The target was a UBC core domain-containing protein from Archaea.

Target sequence: MSIPSTKPATEQDLFVENDTHGFEEKTEIEAPKMHSVLVDGWPAKAGVGSFGAFSTRIVIKFDSPHPEYGEEFATKHFMFDESQPGLVRWGHDNATMRIQKILEQ

Starting antibody Fv: VH: QVQLKESGPGLVAPSQSLSITCTVSGFSLADSSVSWIRQPPGKGLEWLGVIFFSGVTQYNSAFLSRLSISKDNSKSQVFLKMNSLQTDDTAIYYCVRIRYELLDVWGAGTTVTVSS VL: DVLMTQTPLSLPVSLGDQASISCRSSQSLKFYFLSPMLEWYLQKPGQSPQLLIYKVSKRFSGVPDRFSGSGSGTDFTLKINRVEAEDLGLYYCFQDLQYPDTFGGGTKLEIK

A model of the two together, with the target as the first chain:
Amino acid sequence: MSIPSTKPATEQDLFVENDTHGFEEKTEIEAPKMHSVLVDGWPAKAGVGSFGAFSTRIVIKFDSPHPEYGEEFATKHFMFDESQPGLVRWGHDNATMRIQKILEQ
Amino acid sequence: QVQLKESGPGLVAPSQSLSITCTVSGFSLADSSVSWIRQPPGKGLEWLGVIFFSGVTQYNSAFLSRLSISKDNSKSQVFLKMNSLQTDDTAIYYCVRIRYELLDVWGAGTTVTVSS
Amino acid sequence: DVLMTQTPLSLPVSLGDQASISCRSSQSLKFYFLSPMLEWYLQKPGQSPQLLIYKVSKRFSGVPDRFSGSGSGTDFTLKINRVEAEDLGLYYCFQDLQYPDTFGGGTKLEIK
């Protein structure tokens, strides 16, 4: 078995290119490129950005449905813990996630 | 049993300040965010702002200059302060718990009337 | 700000009727591969609002399956398959994609 190379994710590691708010009426809208991560060891894609809105948020798309969060989760309020690399806090039930960015070879 | 209870002054004169206390039970303010929403008589709901679990706030820009939200986690209280009240600030004021980004539990509301 | 426009303003029904409430946003609520952050609330007479539907179509805990939501982009609909007396009141749509969060103007579901 192979364990991917990872590092604790910083907020900047997860930035995505901002999409323009108020997309023109087009038939196709491409999602921002997200970063491969492990969220508490669970494989996912993650990004920090506007995702077509004015407010910055963190977005997580799990590769397989997470027991608590399902297939996807997003929040406008989150913070990376200053003292614990890769730890992100959200505003419900003292929830945290430890995010590791998967390094490309 | 999660509850939020607003307590406010009832009647306030124009140009004065409003202070409302939201006392919560059944959950911790260190772990949950709280929004303030109001409902003027015969009108719809208006979002005022939010205080996140961390203490960070976000306000509706229409109220930014005169609205302040704060909390005391140890007392399980969230505070709303609004300055320079006018008669159109008459409304029912609600505090609302946010969980999983949803307005899942609402207080019963407190009526504030702005009148001379 | 995202303006949320609801129609009709008043919806008179008989018990057992199907009801349909429309919500239109002034800006697209598209959220790429994610469900739009569009919710529906019911305020029964003399009560605080309560959450019914989130992410356009997902029923909140305890909400009967006669409630359903649909829509995308700027157009969203709440349907009630068979209206019961406990369903009467004010319905609000709500967007939580852009600050400030905004509610629709409300739809009063009432007896004919």

Every gain, loss and neutral effect described here, like every structure, was computed rather than measured.

The first step was L:F31Q (H: and L: mark the binder's heavy and light chains, target residues have no prefix, and each chain is numbered sequentially). In CDR-L1, the phenylalanine had rested against F51, R57 and A74. The prediction for this replacement was better binding, and the variant became the parent sequence. The glutamine hydrogen-bonded to the backbone of F51, while L:L34 took up the contact with A74. The gain may have come from adding a polar bond while a neighbour supplied some of the lost packing.

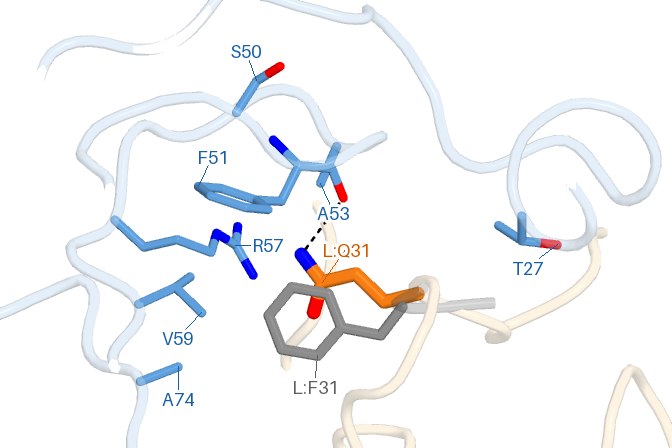
L:F31Q is shown with the old side chain in gray, the new one in orange and target residues, including F51, R57 and A74, in blue. Here and below, any dashes link polar atoms that lie close in one sampled model; the description keeps to bonds found in a majority of the models.

Next, H:F53Y added a hydroxyl to a CDR-H2 ring that had lain against H77, F78, M79, R89, W90 and G91. The replacement seemed to leave predicted affinity lower, and it was dropped. The tyrosine lay against H92 and N94 instead, and the backbone hydrogen bond between H:D31 and H92 disappeared. The original site probably could not accommodate the hydroxyl.

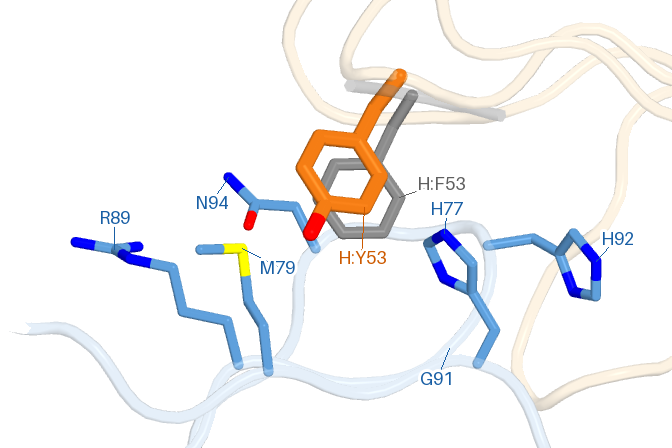
H:F53Y is shown near H77, M79, R89, H92 and N94, with the old binder laid onto the new pose.

L:Y32K replaced a CDR-L1 tyrosine that had hydrogen-bonded to D19 and packed against I29, E30, A31, P32 and F51. This weakened computed affinity greatly, so the parent sequence stood. The variant could not be placed reliably on the target, leaving its contacts unknown. A flexible, charged chain was presumably a poor substitute for a broad aromatic face.

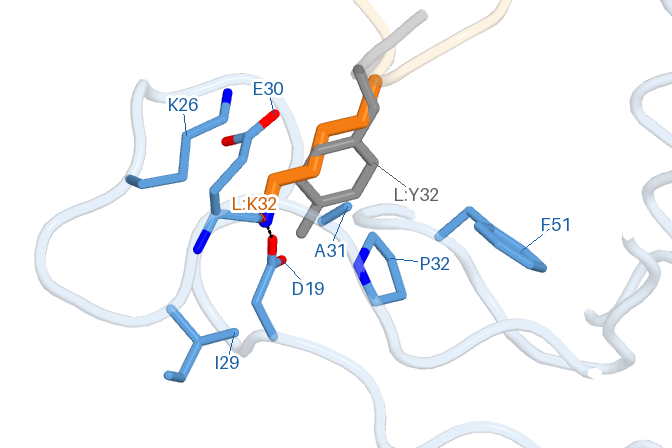
L:Y32K is shown with D19, I29, P32 and F51.

In CDR-L3, L:D101Y replaced an aspartate that had formed a salt bridge with K76. The change was expected to strengthen the complex and was carried forward. The tyrosine packed against K76, while hydrogen bonds appeared from H:S54 to H77 and from H:Y100 to E68, although some other heavy-chain contacts were lost. Lysine has a long hydrocarbon stem as well as a charge, and covering that stem may have been worth more than the ion pair.

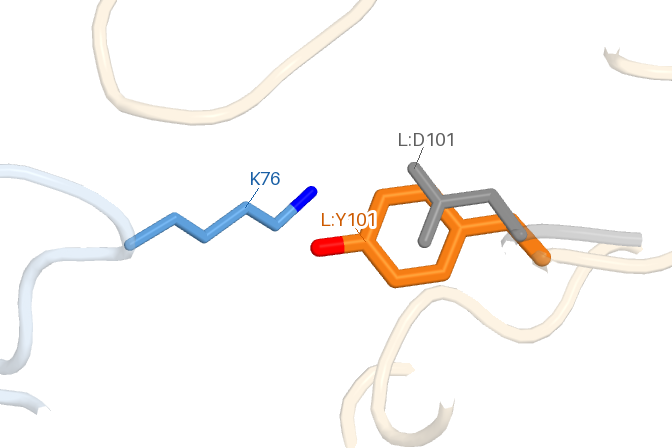
L:D101Y is shown beside K76.

H:Y100R altered a CDR-H3 residue that had hydrogen-bonded to E68 and leaned on W90 and H92. Versus the parent sequence, the variant was predicted to bind about equally well, and it was not adopted. The arginine kept the W90 contact and formed salt bridges with E68 and D93. These new ion pairs apparently only balanced the loss of the ring and of contacts elsewhere.

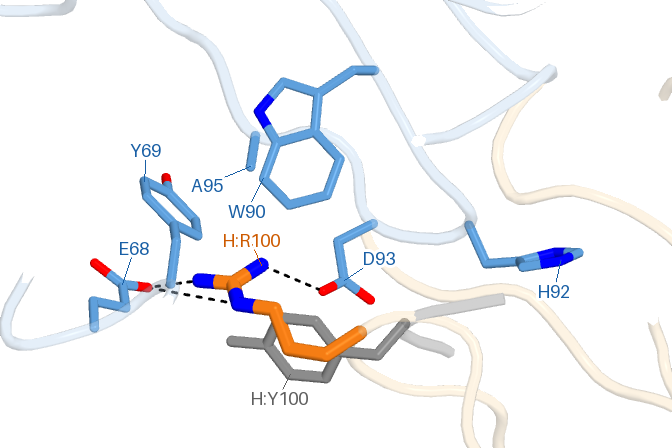
H:Y100R is shown with E68, W90, H92 and D93.

H:Y100D replaced the same tyrosine, with its contacts to E68, W90 and H92. This variant probably bound less strongly, according to the prediction, and was set aside. The aspartate only grazed W90 and H92. Tyrosine and arginine could both reach W90 and donate a hydrogen bond to E68, whereas a short acid was likely to pack poorly and repel that glutamate.

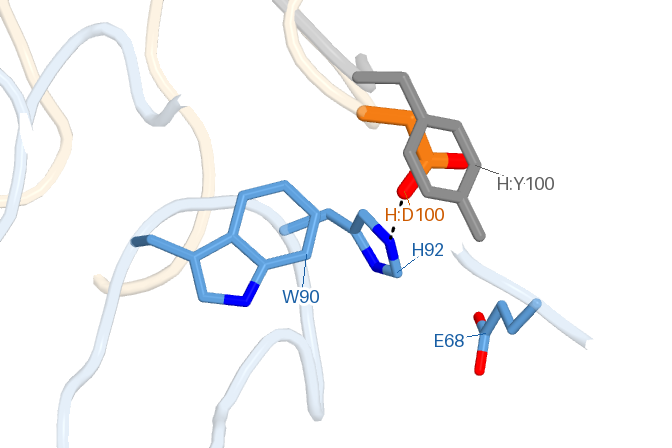
H:Y100D is shown with E68, W90 and H92.

The following step combined H:F53S with L:L97V. The phenylalanine had covered H77, M79, R89, W90 and G91, and the CDR-L3 leucine had touched A53. The computed verdict was far worse binding, and neither was kept. The binder shifted on the target, with the serine hydrogen-bonding to the backbone of H92 and the valine's backbone to R57. Losing the ring was a plausible cause, but the two effects could not be separated.

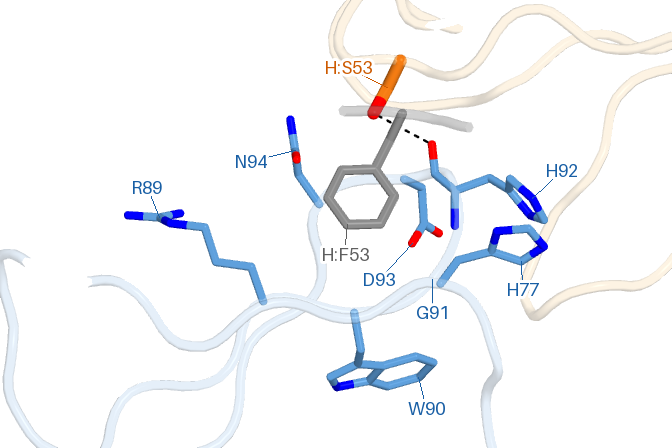
H:F53S is shown with H77, R89, W90 and H92.

H:F52L and H:R99L were also made together. In CDR-H2 the phenylalanine had rested on H77, and in CDR-H3 the arginine had formed a salt bridge with D93. The pair appeared to leave modelled affinity lower and was discarded. H:L52 still touched H77 and H:L99 met H92, but H:S54 and H:V56 both lost hold of H77. A looser fit there, the missing salt bridge, or both could have been responsible.

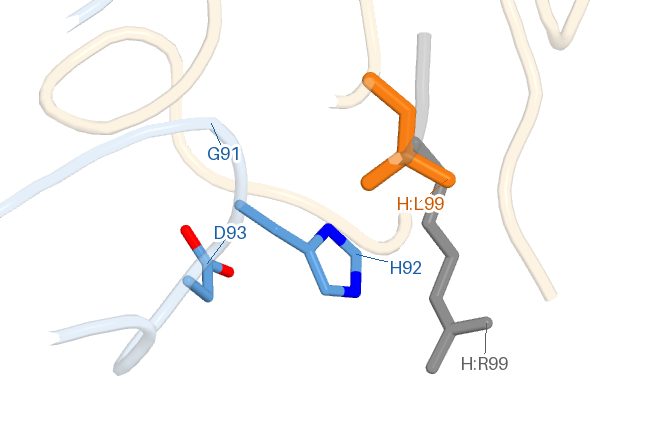
H:R99L is shown with G91, H92 and D93.

H:F52L was then paired with L:K30R, again removing the ring beside H77 and also replacing a CDR-L1 lysine that had scarcely reached K26. The combination weakened predicted affinity, and the parent sequence was retained. The arginine gained a salt bridge with E28 and the leucine stayed on H77, but H:S54 and H:V56 again lost their contacts with that histidine. The repeated pattern cast suspicion on H:F52L, although it was never tested alone.

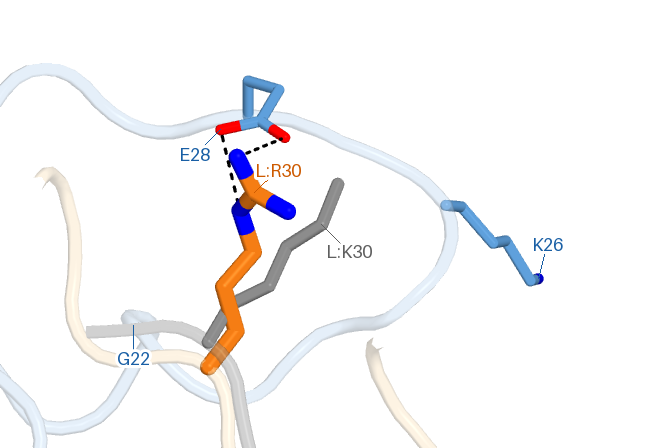
L:K30R is shown with G22, K26 and E28.

L:L34N replaced a CDR-L1 leucine that had sat against V59 and E72. It was expected to weaken the complex severely and was rejected. No dependable binding arrangement emerged for the variant. Because asparagine is close to leucine in size but polar, the result suggested that this position needed a hydrophobic side chain.

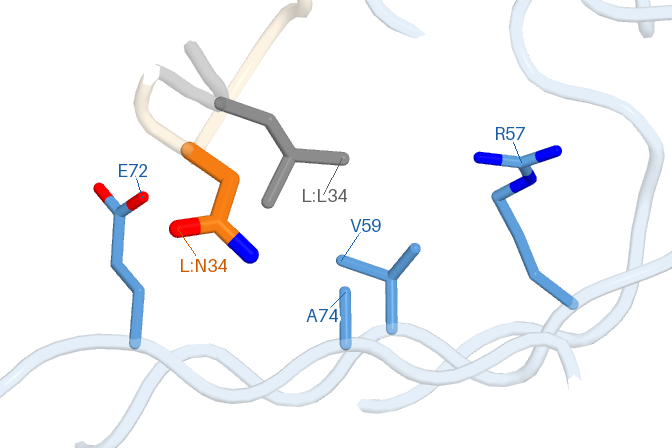
L:L34N is shown with R57, V59, E72 and A74.

H:V56H changed a CDR-H2 valine that had packed against H77. Compared with the parent sequence, the variant bound worse in the prediction, so the valine stayed. The histidine found no lasting partner on the target, and H:E101 lost contacts with K76. The small branched side chain probably fitted beside H77 more readily than a larger, polar ring.

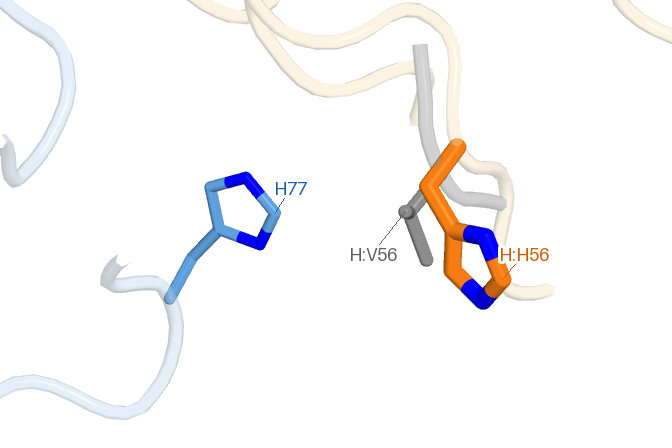
H:V56H is shown beside H77.

Another step introduced H:S33D and H:R99E. The CDR-H1 serine had only brushed G91, while the arginine had paired with D93. The double variant was predicted to bind more strongly, and both replacements entered the parent sequence. H:D33 remained at the fringe of G91, whereas H:E99 packed against H92 and hydrogen-bonded to it and to the backbone of D93. These contacts may have outweighed the lost salt bridge and a new close approach between the like charges of H:D31 and D93, but neither replacement could be credited alone.

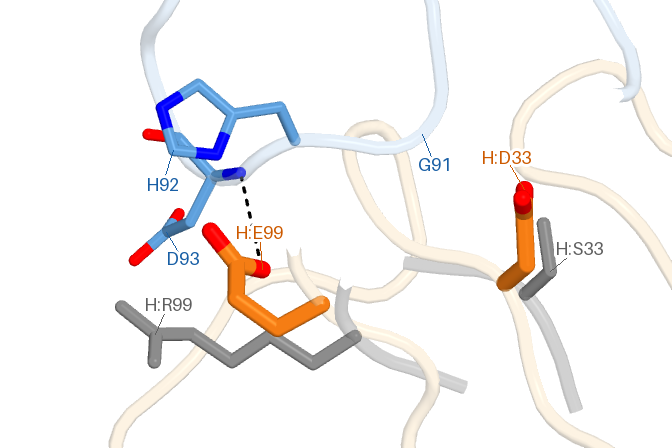
H:R99E and H:S33D are shown with G91, H92 and D93.

L:M37F replaced a CDR-L1 methionine that had made only glancing contact with R57. The computed call was better binding, and the replacement was kept. The phenylalanine packed against F51 and A74, while L:Y32 gained contact with V59 and L:K55 with E72. The ring probably filled out a hydrophobic patch that methionine had left underused.

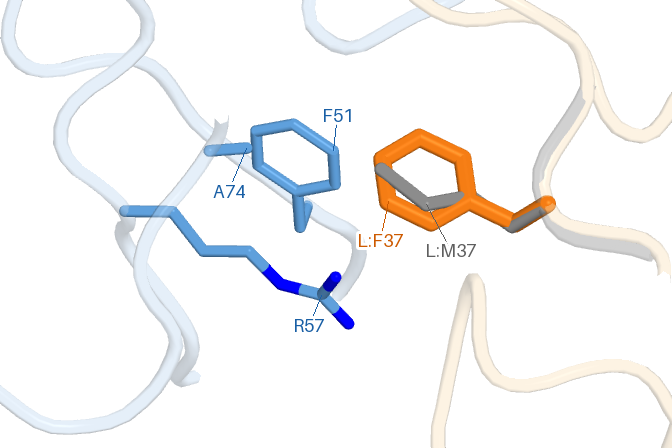
L:M37F is shown with F51, R57 and A74.

L:F37D then exchanged that ring, which had lain on F51 and A74, for a carboxylate. This seemed to leave predicted affinity far lower, and the phenylalanine was retained. The aspartate formed a salt bridge with R57, but the binder shifted and H:E101 lost its backbone hydrogen bonds with K76. Taken together, the three residues tried here suggested that covering the nonpolar patch mattered more than pairing with the nearby charge.

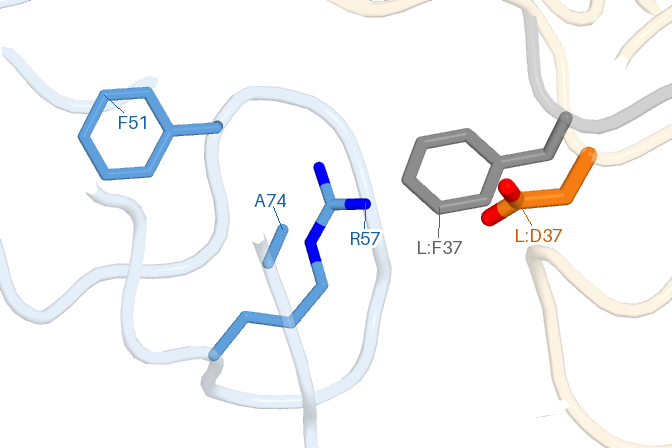
L:F37D is shown with F51, R57 and A74.

H:D31H replaced a CDR-H1 aspartate that had formed a salt bridge with R89 and a backbone hydrogen bond with H92, while lying close to D93. It left computed affinity about where it was and was not taken forward. The histidine preserved the backbone bond and packed against D93. Relief of charge repulsion may have offset the loss of the salt bridge.

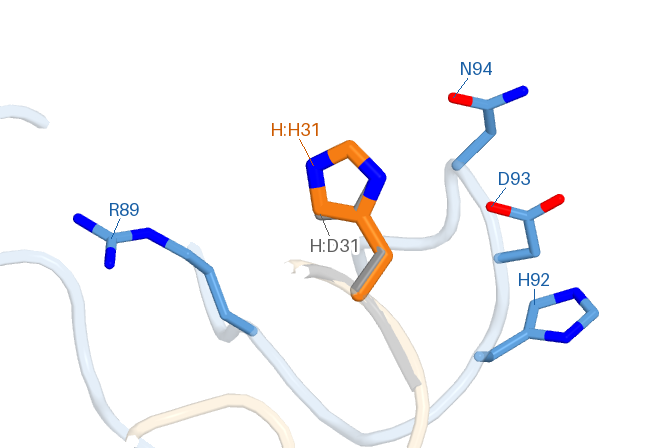
H:D31H is shown with R89, H92, D93 and N94.

The best design overall carried H:S33D, H:R99E, L:F31Q, L:M37F and L:D101Y, and was predicted to bind far better than the starting antibody, with a confidently modelled interface.

Final sequence: VH: QVQLKESGPGLVAPSQSLSITCTVSGFSLADSDVSWIRQPPGKGLEWLGVIFFSGVTQYNSAFLSRLSISKDNSKSQVFLKMNSLQTDDTAIYYCVRIEYELLDVWGAGTTVTVSS VL: DVLMTQTPLSLPVSLGDQASISCRSSQSLKQYFLSPFLEWYLQKPGQSPQLLIYKVSKRFSGVPDRFSGSGSGTDFTLKINRVEAEDLGLYYCFQDLQYPYTFGGGTKLEIK

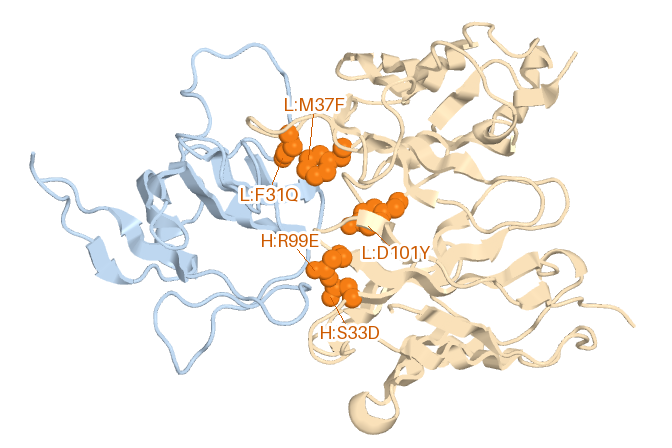
The whole final complex is shown with the target in pale blue, the binder in pale orange and the side chains that differ from the start as orange spheres.

In the light chain, the predictions favored aromatic and hydrophobic cover over F51, V59 and A74, supplied by L:Y32, L:L34 and L:F37. Beside these, they preferred a glutamine at L:31 that could bond to the target backbone, and a tyrosine at L:101 against K76. In the heavy chain, they favored keeping H:F52, H:F53 and H:V56 around H77, and a long hydrogen-bond donor, tyrosine or arginine, at H:100 to reach E68 and W90. Acids at H:33 and H:99 were favored as a pair near G91 and H92, while H:31 accepted either aspartate or histidine.

The changes to avoid, by these predictions, were charged or small polar residues in the light chain's hydrophobic cluster, a hydroxyl on the ring at H:53, a bulkier polar residue at H:56 and a short acid at H:100. A new salt bridge was no assurance of better predicted binding, particularly when it came at the cost of close packing.